# Mutations in a minibinder against a Drosophila DEP domain

The target was the DEP domain of the putative 1-phosphatidylinositol 3-phosphate 5-kinase from Drosophila melanogaster.

Target sequence: QQSNSLITLHEEMQRDLPAQNCGQRLIEFLNSNNKSANEVQAVAILNAMLAAGFLEPIVPDPEQMDFDSSLHYKFSK

Starting binder sequence: MTVDQRLEAVAEGVFEAFMIVHAAGDDPRRSRVARREARAILRREQQVLKRLAPQPMTRTERRRHGRLVRIIRKLRRLFA

Backbone model:
Amino acid sequence: QQSNSLITLHEEMQRDLPAQNCGQRLIEFLNSNNKSANEVQAVAILNAMLAAGFLEPIVPDPEQMDFDSSLHYKFSK
Amino acid sequence: MTVDQRLEAVAEGVFEAFMIVHAAGDDPRRSRVARREARAILRREQQVLKRLAPQPMTRTERRRHGRLVRIIRKLRRLFA
């Protein structure tokens, strides 16, 4: 039982969200499910998911390094 | 461990540090202890990233590495 890992969060999000989402929807999910208190915290979590390879942008852009709520993402791994 | 696996482990460490501070809430004593613990984790993960930096990586792995470097810098300032 691991309720505080990125792996567990990744599994939870995949259960409750479509395979592809705009970044704003991902922020709203984290806030609504008490994983974060605000957008700054949600973005930090989402950047960690990108770094883990659990999330990838739909349109790869080598110049886009950070999570951006206006972009679209897919779950991976 | 592969580079992919090492980066995933660093991301898990970053998340752990974040969650330690988040769990402390608004209590000043708990928050001070939590930030100290989180900073220690982040320092260790920063050293891992420094050791990984010269290793060959795919383009995707290099981007993930850069993301973690930036996240850790931001969180260390936030948790100072």
């Amino acid at each position: 039982q691991q309720s505080n890992s990125l792996i567990t969060l990744h599994e939870e999000m995949q259960r409750d969200l479509p395979a592809q989402n705009c970044g704003q929807r991902l922020i709203e999910f984290l806030n609504s499910n008490n994983k974060s208190a605000n957008e700054v915290q949600a973005v930090a979590i989402l950047n960690a998911m990108l770094a883990a390879g659990f999330l990838e942008p739909i349109v790869p852009d080598p110049e886009q390094m950070d999570f951006d709520s206006s972009l679209h993402y897919k779950f991976s791994k | 461990m592969t580079v992919d696996q090492r980066l995933e482990a660093v991301a898990e460490g970053v998340f752990e540090a974040f969650m330690i501070v988040h769990a402390a809430g608004d209590d000043p004593r708990r928050s001070r202890v939590a930030r100290r613990e989180a900073r220690a984790i982040l320092r260790r993960e920063q050293q891992v990233l420094k050791r990984l930096a010269p290793q060959p990586m795919t383009r995707t792995e290099r981007r993930r590495h850069g993301r973690l470097v930036r996240i850790i810098r931001k969180l260390r300032r936030l948790f100072a």

All structures and binding effects described here were predicted by computation, and none was measured.

## Alanine 11 to tyrosine

Mutating binder alanine 11 to tyrosine gave a variant that scored far below the starting sequence. Ala11, on the binder's first helix, had rested against target Ala51 and Ala52, whereas the tyrosine variant could not be placed reliably on the target. Such close packing between alanines probably left no room for a ring.

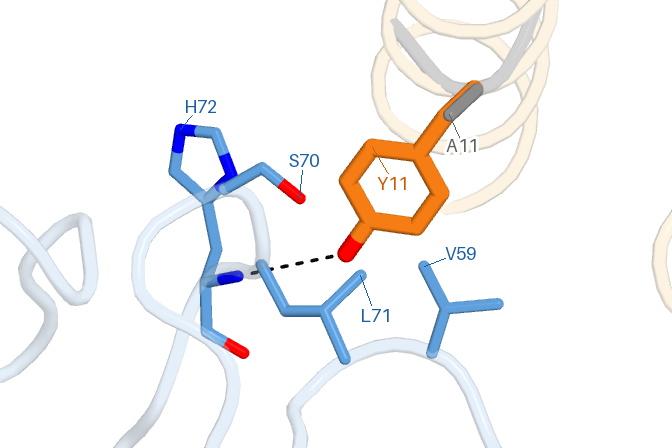
Alanine 11 to tyrosine near target Val59, Ser70, Leu71 and His72, with the old binder overlaid on the new pose (old side chain gray, new one orange, target residues blue). Here and below, any dashes link polar atoms that lie close in one sampled model; a bond that most other predictions lack is treated as absent in the text.

## Phenylalanine 15 to alanine

Changing phenylalanine 15 to alanine was predicted to destabilize the complex greatly. From the first helix, the binder's ring had contacted target Asn4, Ser5, Leu6, Leu9 and Ile45. No dependable binding mode remained, likely because a methyl group could not cover this largely hydrophobic patch.

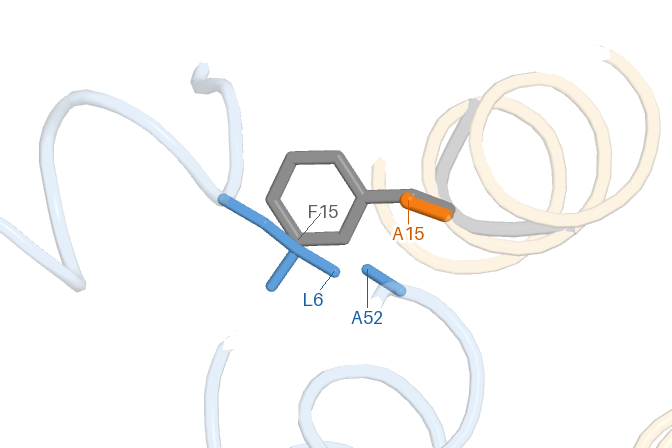
Phenylalanine 15 to alanine with target Leu6 and Ala52, the old binder overlaid on the new pose.

## Arginine 64 to methionine

The arginine 64 to methionine variant scored far below the parent sequence. Arg64, on the binder's third helix, had hydrogen-bonded to the backbone of target Ala51 and Ala52 and touched Gly53, despite the nearby positive charge of target Lys77. Methionine's side chain cannot donate those bonds, which may explain why the variant had no convincing placement.

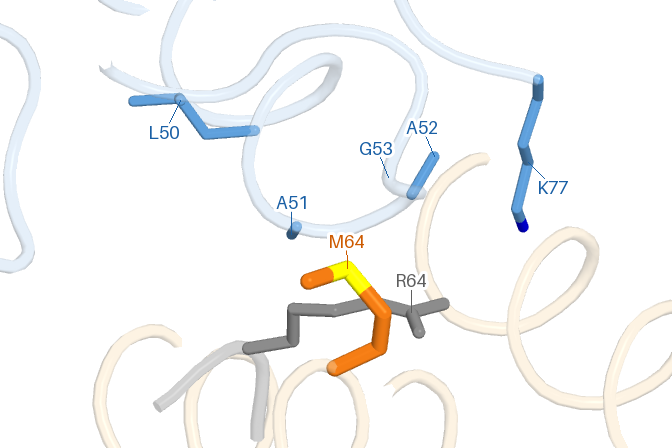
Arginine 64 to methionine with target Leu50, Ala51, Ala52, Gly53 and Lys77.

## Phenylalanine 15 to alanine and arginine 67 to glutamate

Together, phenylalanine 15 to alanine and arginine 67 to glutamate were predicted to destabilize the complex severely. Binder Arg67, on the third helix, had lain against target Leu50, Ala51 and Met65 and hydrogen-bonded to the Met65 backbone. The variant's bound position was uncertain. Losing the Phe15 ring had been very damaging alone, so the glutamate's effect could not be judged.

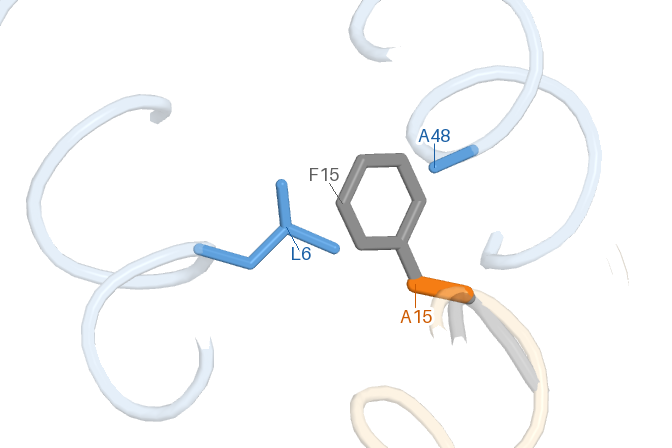
Phenylalanine 15 to alanine with target Leu6 and Ala48, the old binder superimposed on the new pose.

## Alanine 11 to tryptophan

Changing alanine 11 to tryptophan produced a variant scoring far below the parent sequence. The snug contact with target Ala51 and Ala52 gave way to an unreliable model of the complex. As with tyrosine, the side chain was probably too bulky for the space.

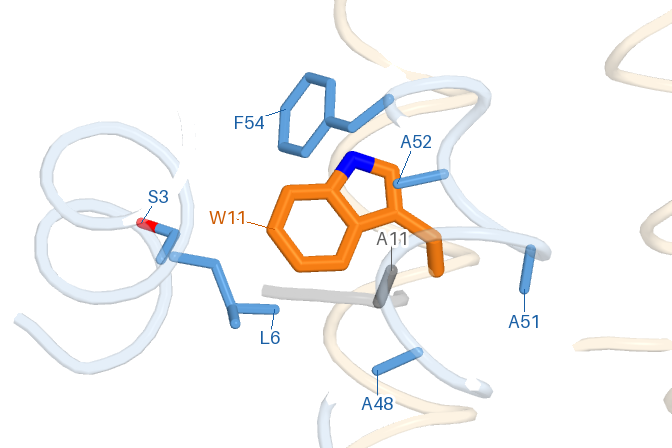
Alanine 11 to tryptophan with target Leu6, Ala48, Ala51, Ala52 and Phe54.

## Phenylalanine 15 to methionine and isoleucine 71 to serine

Combining phenylalanine 15 to methionine with isoleucine 71 to serine was predicted to destabilize the complex. Binder Met15 still reached target Ser5, Leu6 and Ile45, but not Asn4 or Leu9. On the binder's third helix, Ser71 lacked the isoleucine's contact with target Asn47.

Among other shifts, binder Arg70 lost its salt bridge to target Asp66, while binder His22 gained contact with target Gln41. Reduced nonpolar packing was a plausible cause, though the two mutations' effects could not be separated.

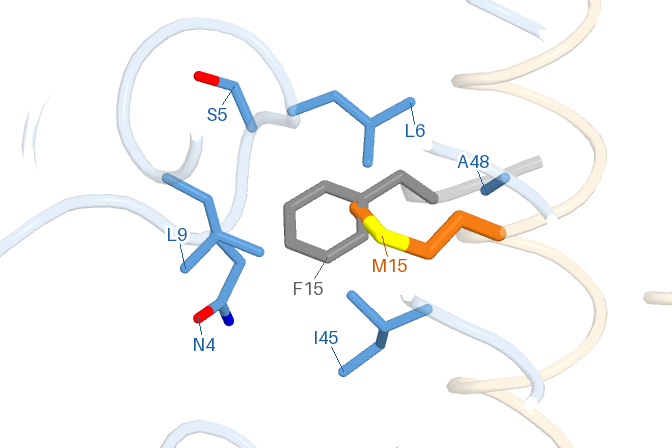
Phenylalanine 15 to methionine with target Asn4, Ser5, Leu6, Leu9 and Ile45.

## Glutamate 8 to valine

Mutating glutamate 8 to valine was predicted to stabilize the complex greatly. Glu8, on the binder's first helix, had touched target Phe54 and formed a salt bridge with target Lys77. Valine instead sat against target Ala52, and binder Ala11 lost contact with target Ala51.

This nonpolar surface may have preferred an uncharged neighbor, since stripping water from a carboxylate can cost more than a salt bridge repays. The variant became the parent sequence.

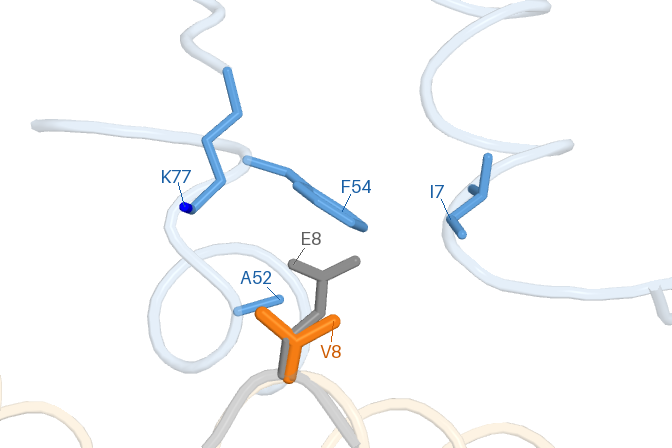
Glutamate 8 to valine with target Ile7, Ala52, Phe54 and Lys77.

## Phenylalanine 15 to alanine and arginine 67 to lysine

With phenylalanine 15 to alanine and arginine 67 to lysine, the binder scored far below the new parent sequence. Its Arg67 had hydrogen-bonded to the backbone of target Gln64 and Met65, but the variant yielded no trustworthy contacts for comparison. Lysine preserved the charge, and the missing Phe15 ring could have accounted for the drop by itself.

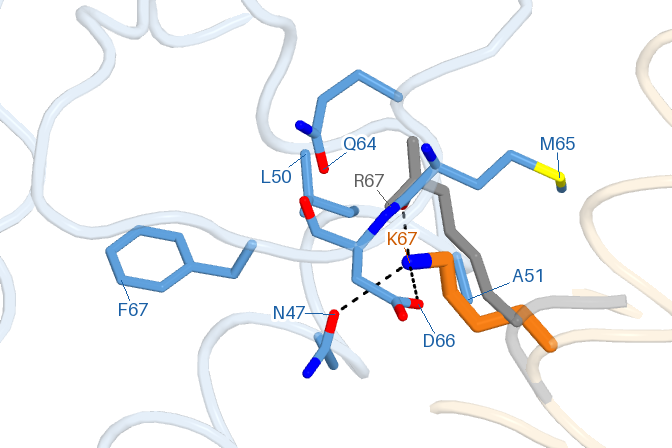
Arginine 67 to lysine with target Asn47, Leu50, Ala51, Gln64 and Met65.

## Lysine 74 to histidine

The lysine 74 to histidine variant scored about level with the parent sequence and was not retained. Neither residue at this third-helix position engaged the target consistently. A new hydrogen bond from binder Arg67 to target Asn47 brought no evident benefit.

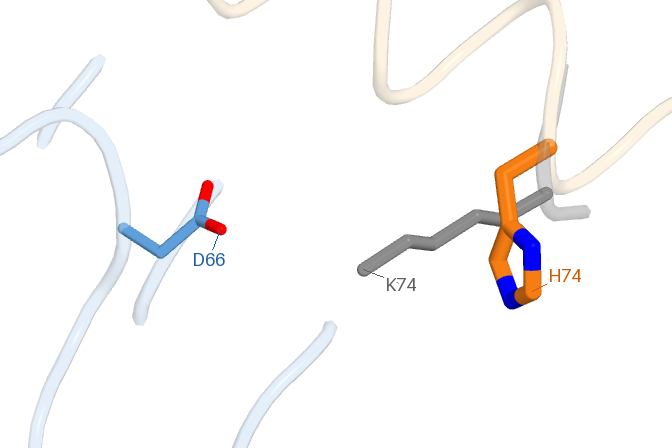
Lysine 74 to histidine with target Asp66.

## Arginine 64 to phenylalanine

Changing arginine 64 to phenylalanine was predicted to destabilize the complex sharply, and the binder found no well-defined position. Like methionine, phenylalanine offered no side-chain donors to the backbone of target Ala51 and Ala52. Hydrophobic bulk apparently could not substitute for arginine's hydrogen bonds.

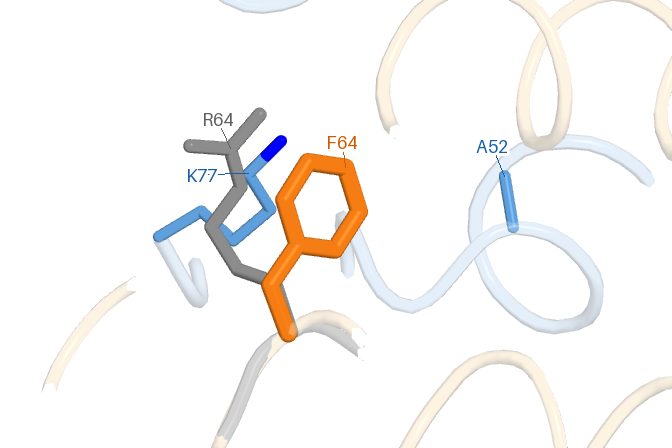
Arginine 64 to phenylalanine with target Ala52 and Lys77, the old binder overlaid on the new pose.

## Aspartate 4 to threonine

A variant carrying aspartate 4 to threonine scored far below the parent sequence. Asp4, early in the binder's first helix, had formed a salt bridge with target Lys77, while threonine made no lasting contact. Binder Arg64 also lost its hydrogen bonds to target Ala51 and Ala52 and was no longer close to Lys77. The aspartate may have both anchored the helix and helped those two positive residues tolerate each other.

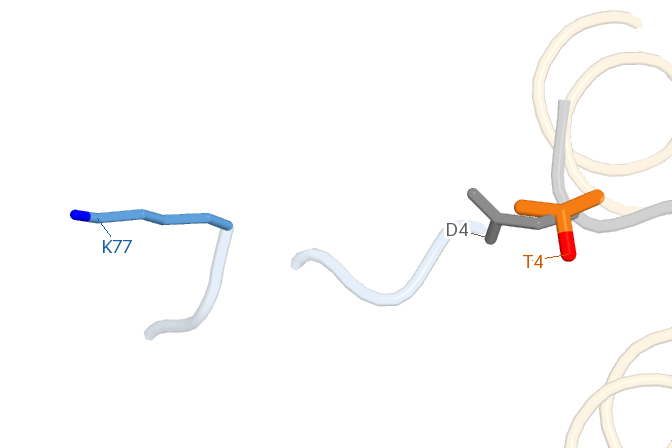
Aspartate 4 to threonine with target Lys77.

## Phenylalanine 15 to methionine

On its own, phenylalanine 15 to methionine probably scored below the parent sequence. Methionine kept contact with target Leu6 and Ile45 but missed Ser5 and Leu9, and binder Val8, Glu12 and Phe18 each lost some packing. A flexible chain seemed to fill the patch less completely than a broad ring.

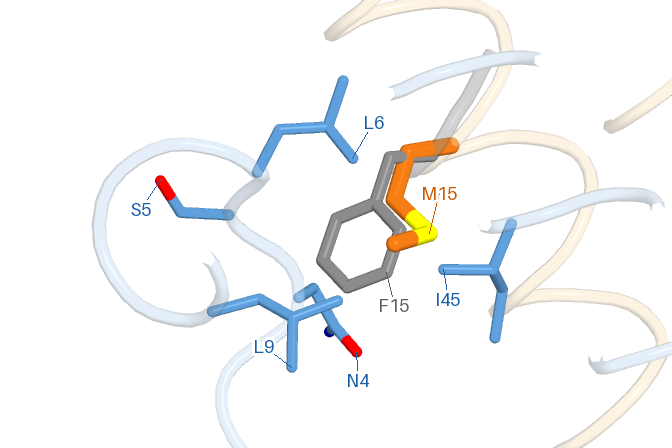
Phenylalanine 15 to methionine beside target Asn4, Ser5, Leu6, Leu9 and Ile45.

## Phenylalanine 15 to alanine in the Val8 background

Phenylalanine 15 to alanine was again predicted to destabilize the complex greatly. Without the ring against target Ser5, Leu6, Leu9 and Ile45, no credible arrangement emerged. Binder Val8 did not make up for the loss.

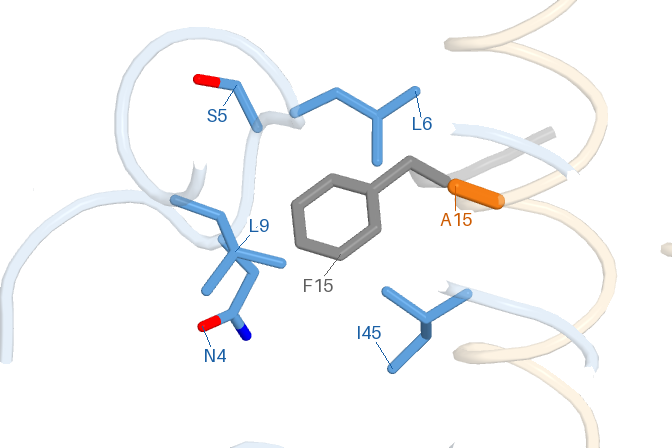
Phenylalanine 15 to alanine beside target Asn4, Ser5, Leu6, Leu9 and Ile45.

## Arginine 67 to isoleucine and isoleucine 71 to leucine

The variant pairing arginine 67 to isoleucine with isoleucine 71 to leucine scored far above the parent sequence. Binder Ile67 gave up the arginine's hydrogen bonds to target Gln64 and Met65, but kept contact with Leu50 and Ala51 and added Asn47. Binder Leu71 reached target Ala44 and Ala48 as well as Asn47, and binder Arg63 came against target Gln64.

The two aliphatic side chains probably fitted the target's alanine-rich helix more closely, although neither could be credited separately. Both mutations were carried forward.

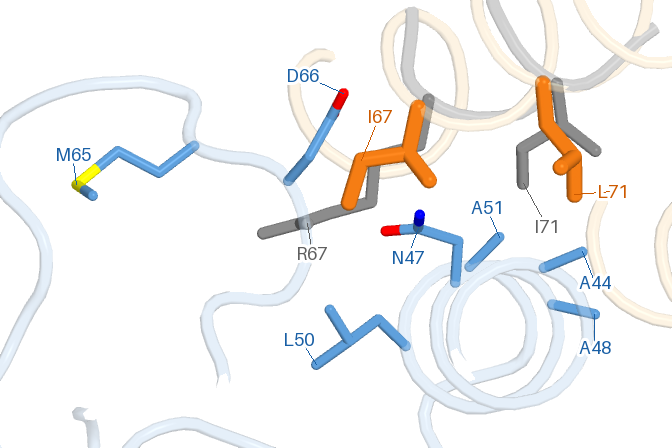
Arginine 67 to isoleucine and isoleucine 71 to leucine with target Ala44, Asn47, Ala48, Leu50, Ala51 and Met65.

## Arginine 63 to glutamine

Predicted stability was essentially unchanged by mutating arginine 63 to glutamine. This third-helix residue still touched target Gln64 and now hydrogen-bonded to the backbone of target Pro62, while binder Ile67 traded target Leu50 for Gln64. Extra contacts with this loop seemed to offer little net gain, and the parent sequence stayed as it was.

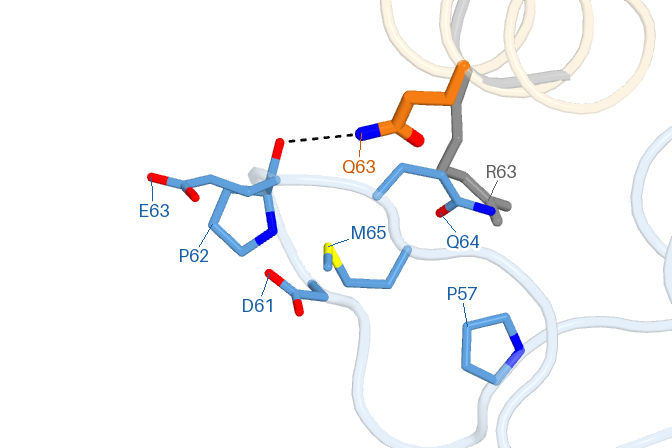
Arginine 63 to glutamine with target Asp61, Pro62, Glu63, Gln64 and Met65.

## Valine 8 to glutamine and histidine 22 to lysine

Introduced together, valine 8 to glutamine and histidine 22 to lysine scored on a par with the parent sequence. Binder Gln8 retained contact with target Ala52, reached Phe54 and hydrogen-bonded to Lys77. Farther along the first helix, binder Lys22 kept the histidine's bond to the target Asn34 backbone and its contact with Lys35, but lost Ser36.

The result fitted the idea that position 8 needed to be uncharged more than hydrophobic, though the mutations could have offset each other. Neither was kept.

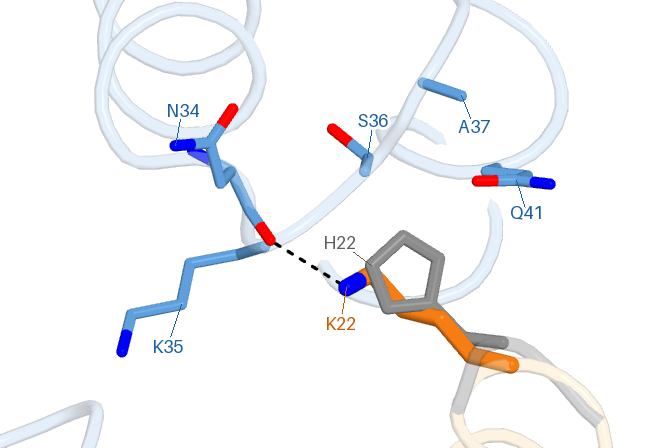
Histidine 22 to lysine with target Asn34, Lys35, Ser36, Ala37 and Gln41.

## Phenylalanine 18 to leucine

Mutating phenylalanine 18 to leucine was predicted to stabilize the complex slightly. On the binder's first helix, the ring had met target Gln41 and Ile45, whereas leucine met Ala44 and Ile45. Binder Ala11 gained contact with target Ala48, binder Met19 reached target Ile45, and binder His22 added a hydrogen bond to target Asn34. The smaller side chain may have let the helix settle closer, and it joined the parent sequence.

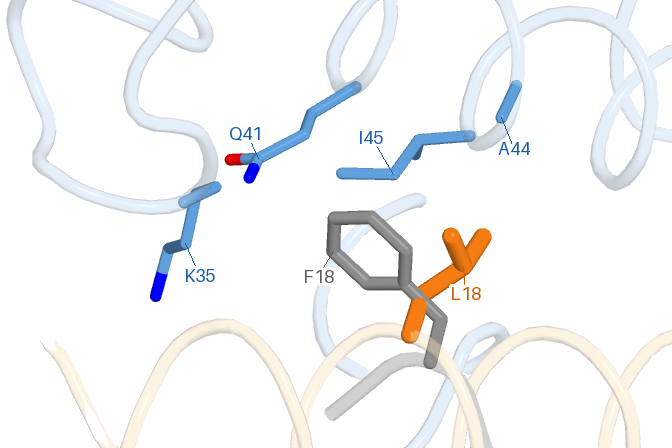
Phenylalanine 18 to leucine with target Lys35, Gln41, Ala44 and Ile45.

## Arginine 63 to serine

The arginine 63 to serine variant scored about the same as the parent sequence and was not adopted. Serine still touched target Gln64, as binder Ile67 now did, and binder Lys74 formed a salt bridge with target Asp66. Together with the glutamine result, this suggested that position 63 required neither length nor charge.

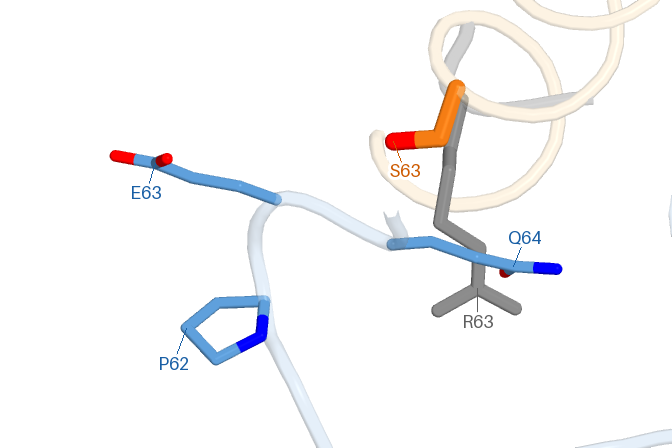
Arginine 63 to serine with target Pro62, Glu63 and Gln64.

## Final sequence and target preferences

The best design scored far above the starting sequence. It carried glutamate 8 to valine, phenylalanine 18 to leucine, arginine 67 to isoleucine and isoleucine 71 to leucine.

Final binder sequence: MTVDQRLVAVAEGVFEALMIVHAAGDDPRRSRVARREARAILRREQQVLKRLAPQPMTRTERRRHGILVRLIRKLRRLFA

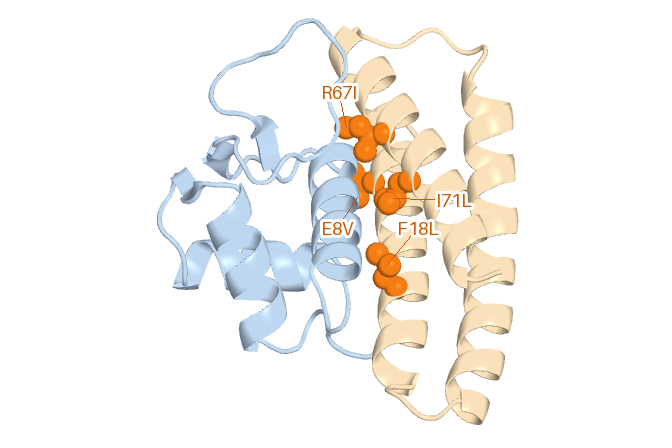
The whole final complex, with the target pale blue, the binder pale orange and side chains that differ from the start as orange spheres.

The predictions favored closely fitted nonpolar packing. On the binder's first helix, that meant aromatic Phe15 over target Leu6, Leu9 and Ile45, small Ala11 against target Ala48 and Ala52, an uncharged residue at position 8 and, marginally, leucine at 18. On the third helix, they favored Ile67 and Leu71 as a pair along the target helix from Ala44 to Ala51.

They also favored specific polar anchors: acidic binder Asp4 paired with target Lys77, and binder Arg64 donating hydrogen bonds to the backbone of target Ala51 and Ala52. Binder Glu12 bonded to the backbone of target Leu6 and Ile7 but was never varied, while binder positions 63 and 74 tolerated the substitutions tried. The models argued against a binder with a large ring at 11, a smaller side chain at 15, a hydrophobic residue at 64, glutamate at 8 or no negative charge at 4.